# Shaping a minibinder for a bacterial PH domain-containing protein

The target is a bacterial PH domain-containing protein: MSVLSSLEEYSRWIAALPARFPEIEHSTLCLWTIDSQRALLKGEVVFGGNVRLRVMEALNLRQGRILEYSYEVYRGDRKLYWYDPWPHPDDPRLASTYPHHKHMPPDIKHHRVPAPGLSFTEPNLLMLIAEIRRDLLGNTSL

The starting minibinder, our first template: NPGDSEEERILKLLIKFYVNFYIALMYAQGKIPVTPEALKEFEDLYEAAKKVKTDDPEHRVVLRLFLDTIEDMREQLAAQ

Predicted starting complex, target first:
């Protein structure tokens, strides 16, 4: 049973992230129920150096699924990259992780690459935090 | 409406989805029984919602939740 199938379990799992990752300065992530099955996850995970991960997830908890998401990574007011699952079935370069993809510079709005490790049935936040640690927070966080 | 700006048309569509989303949630929660007539009222909105193009993450997640709610109404009716 995935943690995504329980409001209590996913809320607890999210609340534990700062204890699990000392690089997190704070988190405002909150799960908001829409009805008995559907929820919205919204908020930010804040790291040092003005780096933050902005999170939006639409969930169906009965199905244990993320239905839609947006994960945006900023330094200050500048968006560095983001992930979304908007389908681009006519782009064969994105087929290997369809419909998941990553937007990155140059031309961040239109430059899309495959996004391995993203899922609709497992939490994505661990992969996203690990990427930020590795790529944006430097070797001092080893 | 022919006098509406693009922004006005988008806003009117979003208001229509939000109002109908509240009603769809009442059906999905079992507060009102789902009937074929009730579901028919949402099918045009379902198709319209699938076609909305927006860069706003909040609009996208709310539209997805709306679609999922109508799909739940369909499942409830089919299980009768």
């Amino acid at each position: 049973m995935s943690v995504l199938s329980s409001l209590e379990e996913y809320s607890r799992w999210i609340a534990a992230l700062p204890a699990r990752f000392p690089e997190i300065e704070h988190s405002t992530l909150c799960l908001w129920t829409i009805d008995s099955q559907r929820a919205l996850l919204k908020g930010e995970v804040v790291f040092g150096g003005n780096v933050r991960l902005r999170v939006m997830e639409a969930l169906n908890l009965r199905q244990g699924r993320i239905l839609e998401y947006s994960y945006e990574v900023y330094r200050g007011d500048r968006k560095l990259y983001w992930y979304d699952p908007w389908p681009h079935p006519d782009d064969p370069r994105l087929a290997s992780t369809y419909p998941h993809h990553k937007h990155m510079p140059p031309d961040i709005k239109h430059h899309r690459v495959p996004a391995p490790g993203l899922s609709f049935t497992e939490p994505n936040l661990l992969m996203l935090i690990a990427e930020i640690r590795r790529d944006l927070l430097g070797n001092t966080s080893l | 409406n022919p006098g509406d700006s693009e922004e006005e048309r988008i806003l009117k569509l979003l208001i229509k989805f939000y109002v109908n989303f509240y009603i769809a949630l009442m059906y999905a929660q079992g507060k009102i029984p789902v009937t074929p007539e009730a579901l028919k009222e949402f099918e045009d909105l379902y198709e319209a919602a699938k076609k909305v193009k927006t860069d706003d993450p909040e609009h996208r997640v709310v539209l997805r939740l709306f679609l999922d709610t109508i799909e739940d109404m369909r499942e409830q009716l089919a299980a009768q």

All structures and effects here come from computational prediction, not measurement, and real binding may differ.

## Helices 1 and 3

In the binder, R60 pairs with target D84 and touches W86, L65 rests on target R38 and A58, and D72 bonds to target Q37 and R38. Are R60L, L65N and D72Q together tolerated without loss of affinity?

Prediction: No, much affinity is lost. No reliable pose emerges. Removing two salt bridges and a hydrophobic contact may be too much at once.

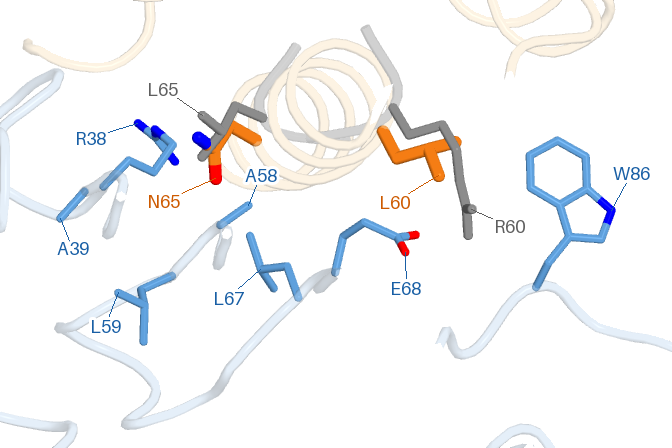
L65N and R60L overlaid on the template's pose near target R38, A58 and W86, with old side chains gray, new ones orange and target residues blue. Dashes in these pictures mark polar contacts in a single prediction; the description keeps to bonds found in a majority of the models.

Binder L25 touches target I34 and D35, L65 meets target R38 and A58, and E75 pairs with target R62. Does combining L25R, L65H and E75P improve binding?

Prediction: No, it binds far worse. The binder cannot be placed with confidence. Polar replacements for leucine and a helix-breaking proline are all suspects.

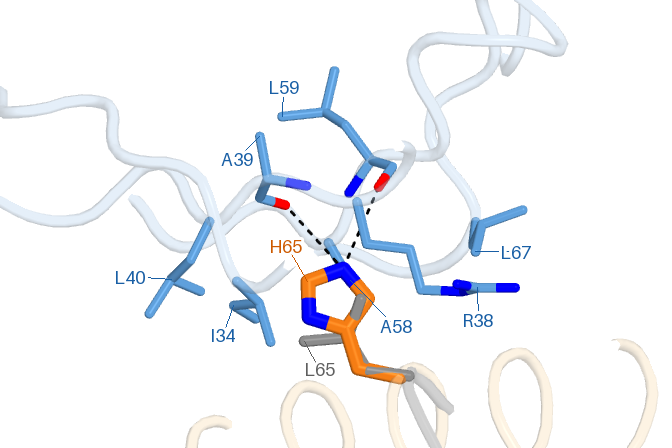
L65H among target I34, R38, L40 and A58.

What does L25K alone do to binding, replacing the helix 1 leucine that lies against target I34 and D35?

Prediction: It weakens binding. K25 finds no lasting partner, and binder Q29 leaves target D35, although binder Y18 reaches target I34. Lysine probably prefers water to the greasy isoleucine.

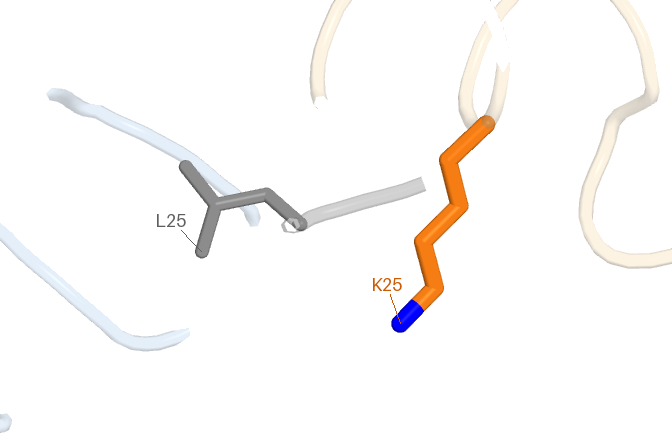
L25K, with the old binder overlaid on the new pose.

Binder L25 contacts target I34 and D35, R64 lies along target L67 and E68, and D72 holds target Q37 and R38. How should a design with L25Y, R64M and D72L rank against the template?

Prediction: Far below it. There is no dependable pose to inspect. Leucine cannot replace D72's salt bridge, which may be part of the cost.

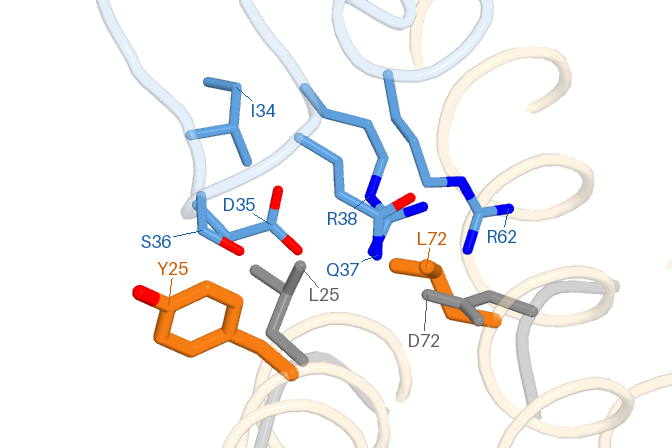
L25Y and D72L overlaid on the template's pose near target I34, D35, Q37 and R38.

Binder L65 reaches from helix 3 to target strand residues R38 and A58. Is L65V likely to harm binding?

Prediction: Yes, likely harmful. V65 touches target I34 instead, as does binder F21. The shorter valine probably cannot fill leucine's place, and it is less suited to a helix.

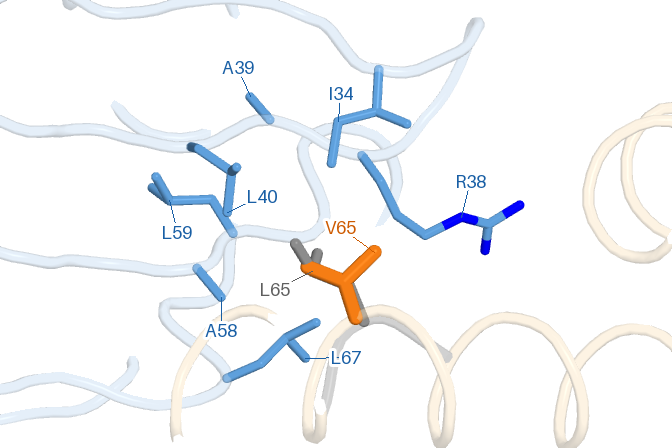
L65V near target I34, R38 and A58.

## Helix 3 across the target's strands

Binder K53 has no steady partner, E58 pairs with target K42 and touches M56, and D68 engages target R38, N60 and L67. Are K53V, E58D and D68E tolerated together?

Prediction: No, affinity falls sharply. No convincing complex forms. Both acids keep their charge, so their length may matter, though K53V could also contribute.

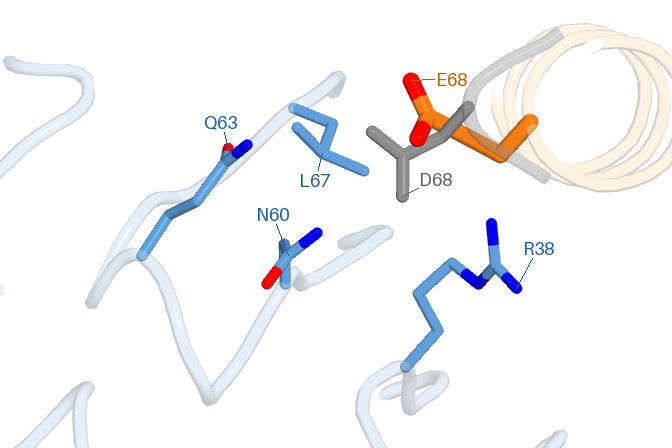
D68E beside target R38, N60 and L67.

With binder K53 free of stable contacts, R60 on target D84 and W86, and L65 on target R38 and A58, do K53W, R60Y and L65Y make binding better?

Prediction: No, it gets much worse. The pose is uncertain. Crowding by the rings or loss of R60's charge could be responsible.

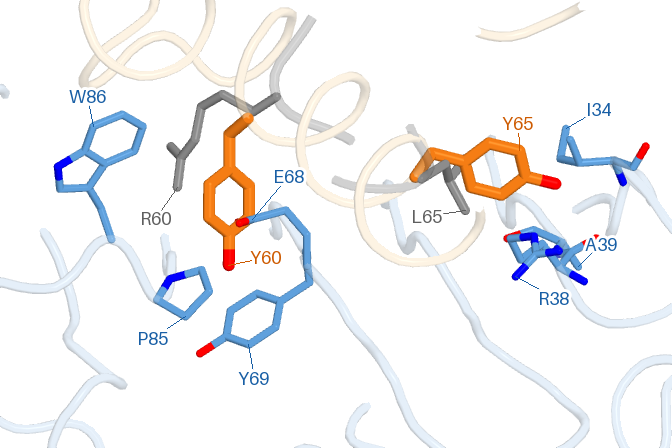
L65Y and R60Y overlaid on the template's pose near target R38, E68 and W86.

Binder V61 faces target M56 and A58. What does V61A do to binding?

Prediction: It strengthens binding. A61 keeps only the contact with target M56, which binder P57 now also touches. Alanine favors helices, and its small size may let this one settle against the strands. This design becomes the template.

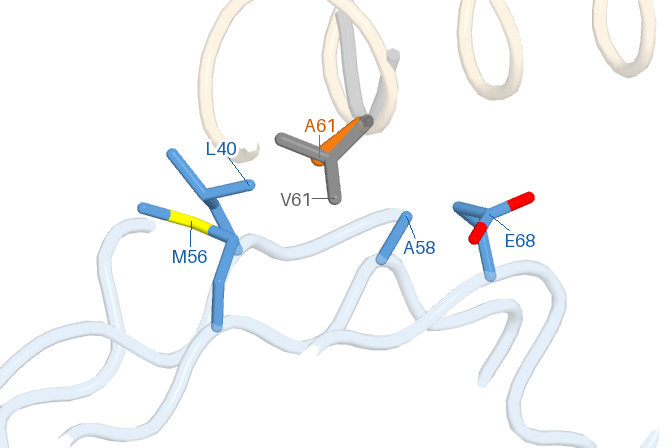
V61A facing target L40, M56 and A58.

Binder D55 pairs with target K109, E58 with target K42, and R60 now with both target E68 and D84. Where should a design with D55N, E58M and R60P rank?

Prediction: Far below the template. All those salt bridges vanish. M58 still touches target K42 and M56, P60 meets target E68 and W86, and binder L63 reaches that tryptophan too. Packing apparently cannot make up for the charges, and proline may distort the helix.

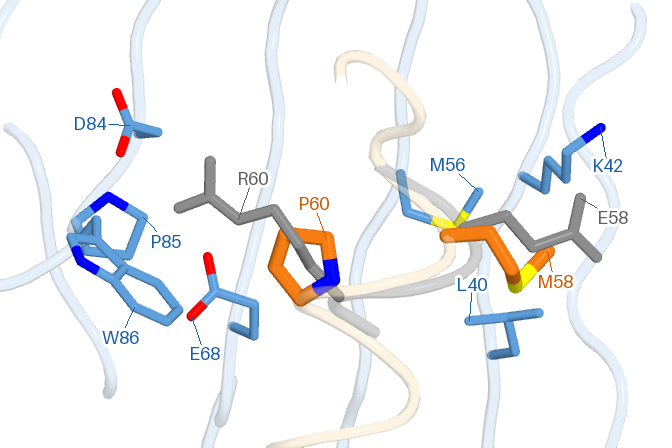
R60P and E58M near target K42, M56, E68 and W86.

Binder D68 forms a salt bridge with target R38, hydrogen-bonds to target N60 and leans on target L67. Is D68S likely to hurt binding?

Prediction: Yes, likely harmful. S68 makes only a hydrogen bond to target R38. Serine seems to lack the charge and reach this site needs.

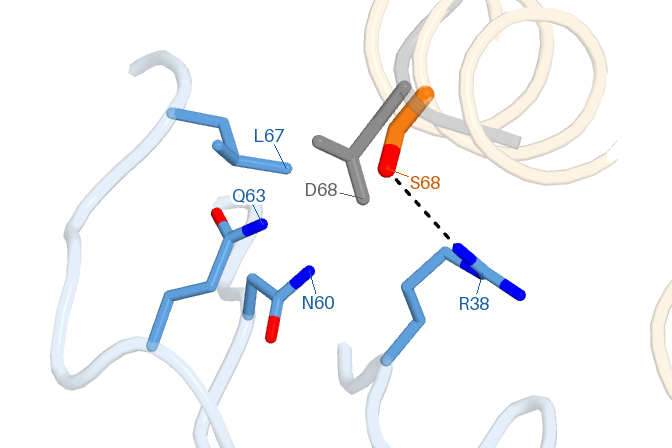
D68S beside target R38, N60 and L67.

## Around target loop residues W86 and K109

On helix 2, binder K50 just grazes target W86. Is K50F tolerated without loss of affinity?

Prediction: Yes, with affinity about unchanged. F50 rests against target W86, while binder Q29 loses target D35, so gain and loss may cancel. The template keeps K50.

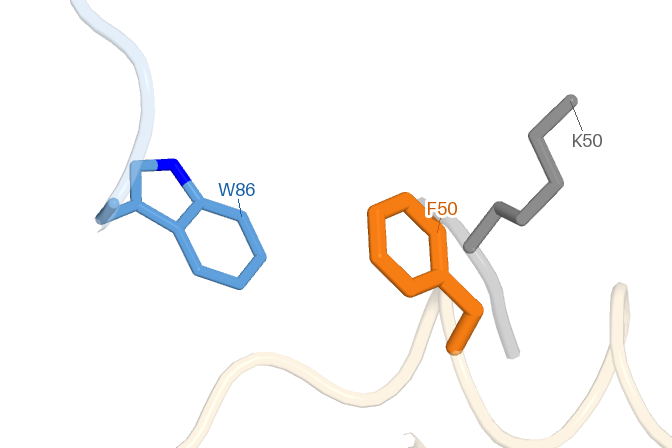
K50F beside target W86, with the old binder overlaid on the new pose.

Binder loop residue D55 pairs with target K109. Does D55E improve binding?

Prediction: No, binding stays about the same. The salt bridge survives, probably because two loops can accommodate a longer acid. The template keeps D55.

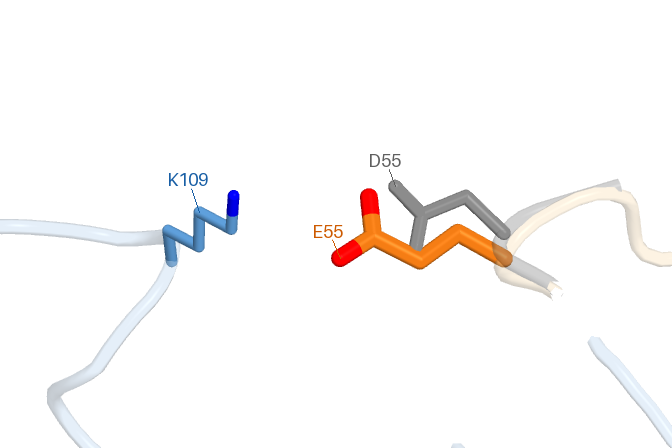
D55E opposite target K109.

Binder K50 brushes target W86, K53 has no regular contact, and R64 lies on target L67 and E68. What do K50F, K53E and R64F do to binding?

Prediction: They strengthen it. F64 keeps arginine's partners and adds target W86, where binder F50 and L63 also gather. E53 stays free, and binder L25 and Q29 lose target D35. A hydrophobic cluster around the tryptophan is a plausible cause, though no single change can take the credit. All three enter the template.

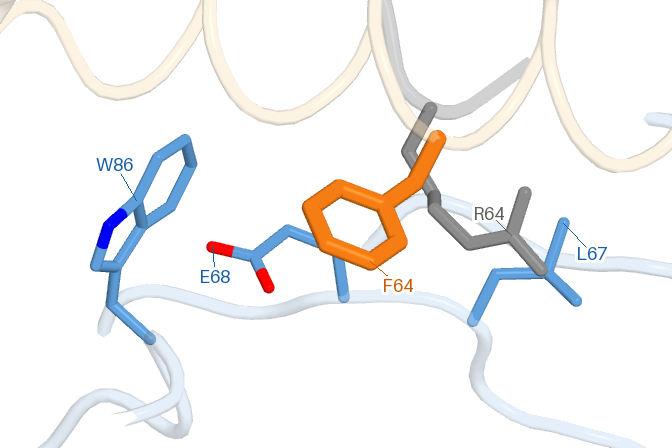
R64F against target L67, E68 and W86.

## The surface from target R38 to W86

Near the end of helix 3, binder Q76 makes no consistent target contact. How should Q76R rank against the template?

Prediction: Level with it. R76 finds no steady partner either, presumably being too far away. The change is not kept.

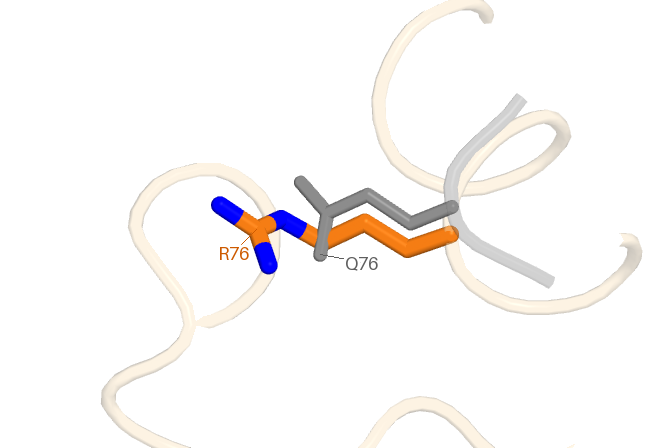
Q76R on the binder.

Binder L65 still sits on target R38 and A58. Is L65F likely to harm binding?

Prediction: No, likely neutral. F65 keeps both partners and adds target I34, A39, L40 and L67, while binder Q29 regains target D35. The ring appears to fit, but the contacts do not explain why it brings no benefit. Leucine stays.

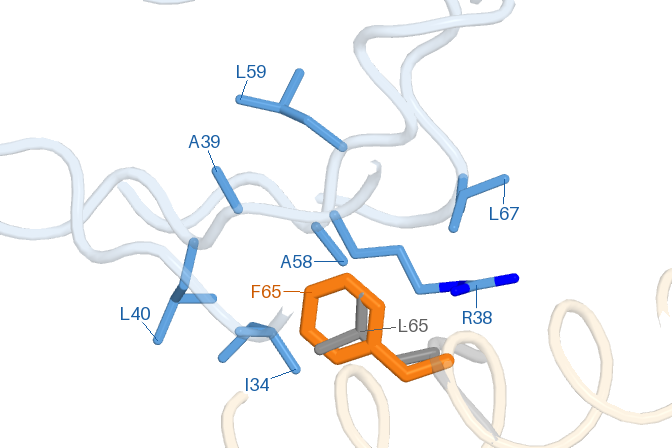
L65F among target I34, R38, A39, L40, A58 and L67.

Binder F50 touches target W86, A61 touches target M56, and T69 hydrogen-bonds to target R38. Are F50K, A61V and T69I tolerated together?

Prediction: No, affinity drops steeply. Each position keeps its partner and V61 adds target A58, but I69 cannot make the hydrogen bond. Binder R60 no longer rests on target E68, nor binder F64 on target L67. The missing bond may compound a poorer fit from valine.

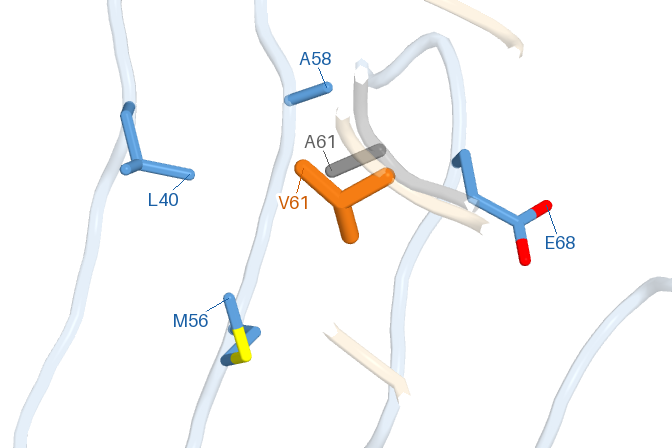
A61V near target M56, A58 and E68.

Binder A28 skims target R38, F64 spans target L67, E68 and W86, and D72 bonds to target Q37 and R38. Do A28L, F64L and D72S make binding better?

Prediction: No, it gets worse. L64 misses target W86, and S72 offers just a hydrogen bond to target R38. L28 hardly reaches the target, though binder L25 regains target D35. Losing the ring, the charge or both probably matters.

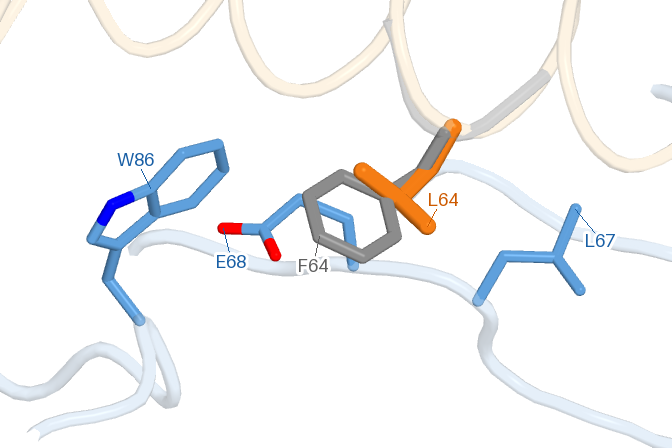
F64L beside target L67, E68 and W86.

Binder F50 meets target W86, A61 meets target M56, and F64 covers target L67, E68 and W86. What do the reversions F50K, A61V and F64R do to binding?

Prediction: They weaken it. K50 still touches target W86 but R64 does not, V61 adds target A58, and binder R60 stops leaning on target E68. This is the starting design plus K53E, which suggests that E53 alone cannot account for the template's advantage.

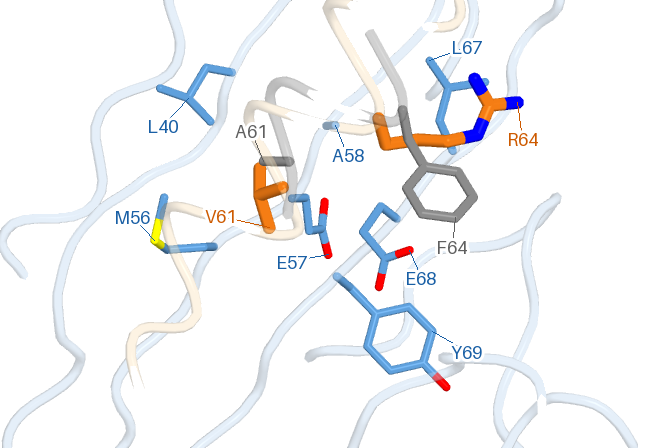
A61V and F64R near target M56, A58, L67 and E68.

## What the interface wants

The best design carries K50F, K53E, V61A and R64F, and is predicted to bind far better than the start: NPGDSEEERILKLLIKFYVNFYIALMYAQGKIPVTPEALKEFEDLYEAAFKVETDDPEHRAVLFLFLDTIEDMREQLAAQ

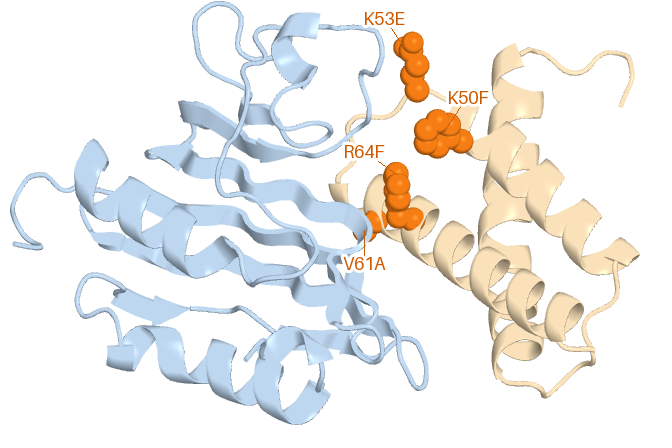
The final complex, with the target pale blue, the binder pale orange and side chains changed from the start as orange spheres.

The predictions favor a binder whose helix 3 carries the interface. They prefer a small residue at 61, facing target M56, and a hydrophobic one at 65, where leucine and phenylalanine both outdo valine. They also favor designs with an aromatic ring at 64, joining binder F50 and L63 around target W86, although F50 alone adds little. On helix 1, leucine at 25 suits target I34 better than lysine.

Around this core, the favored designs match the target's charges: binder D68 and D72 for target R38, supported by a hydrogen bond from binder T69; binder E58 for target K42; binder R60 for target D84; and either acid at 55 for target K109.

The predictions argue against lysine at 25, valine at 61 or 65, and serine at 68. Less certainly, since the changes came in groups, they also discourage proline in helix 3, polar residues at 65 and removing several salt bridges at once.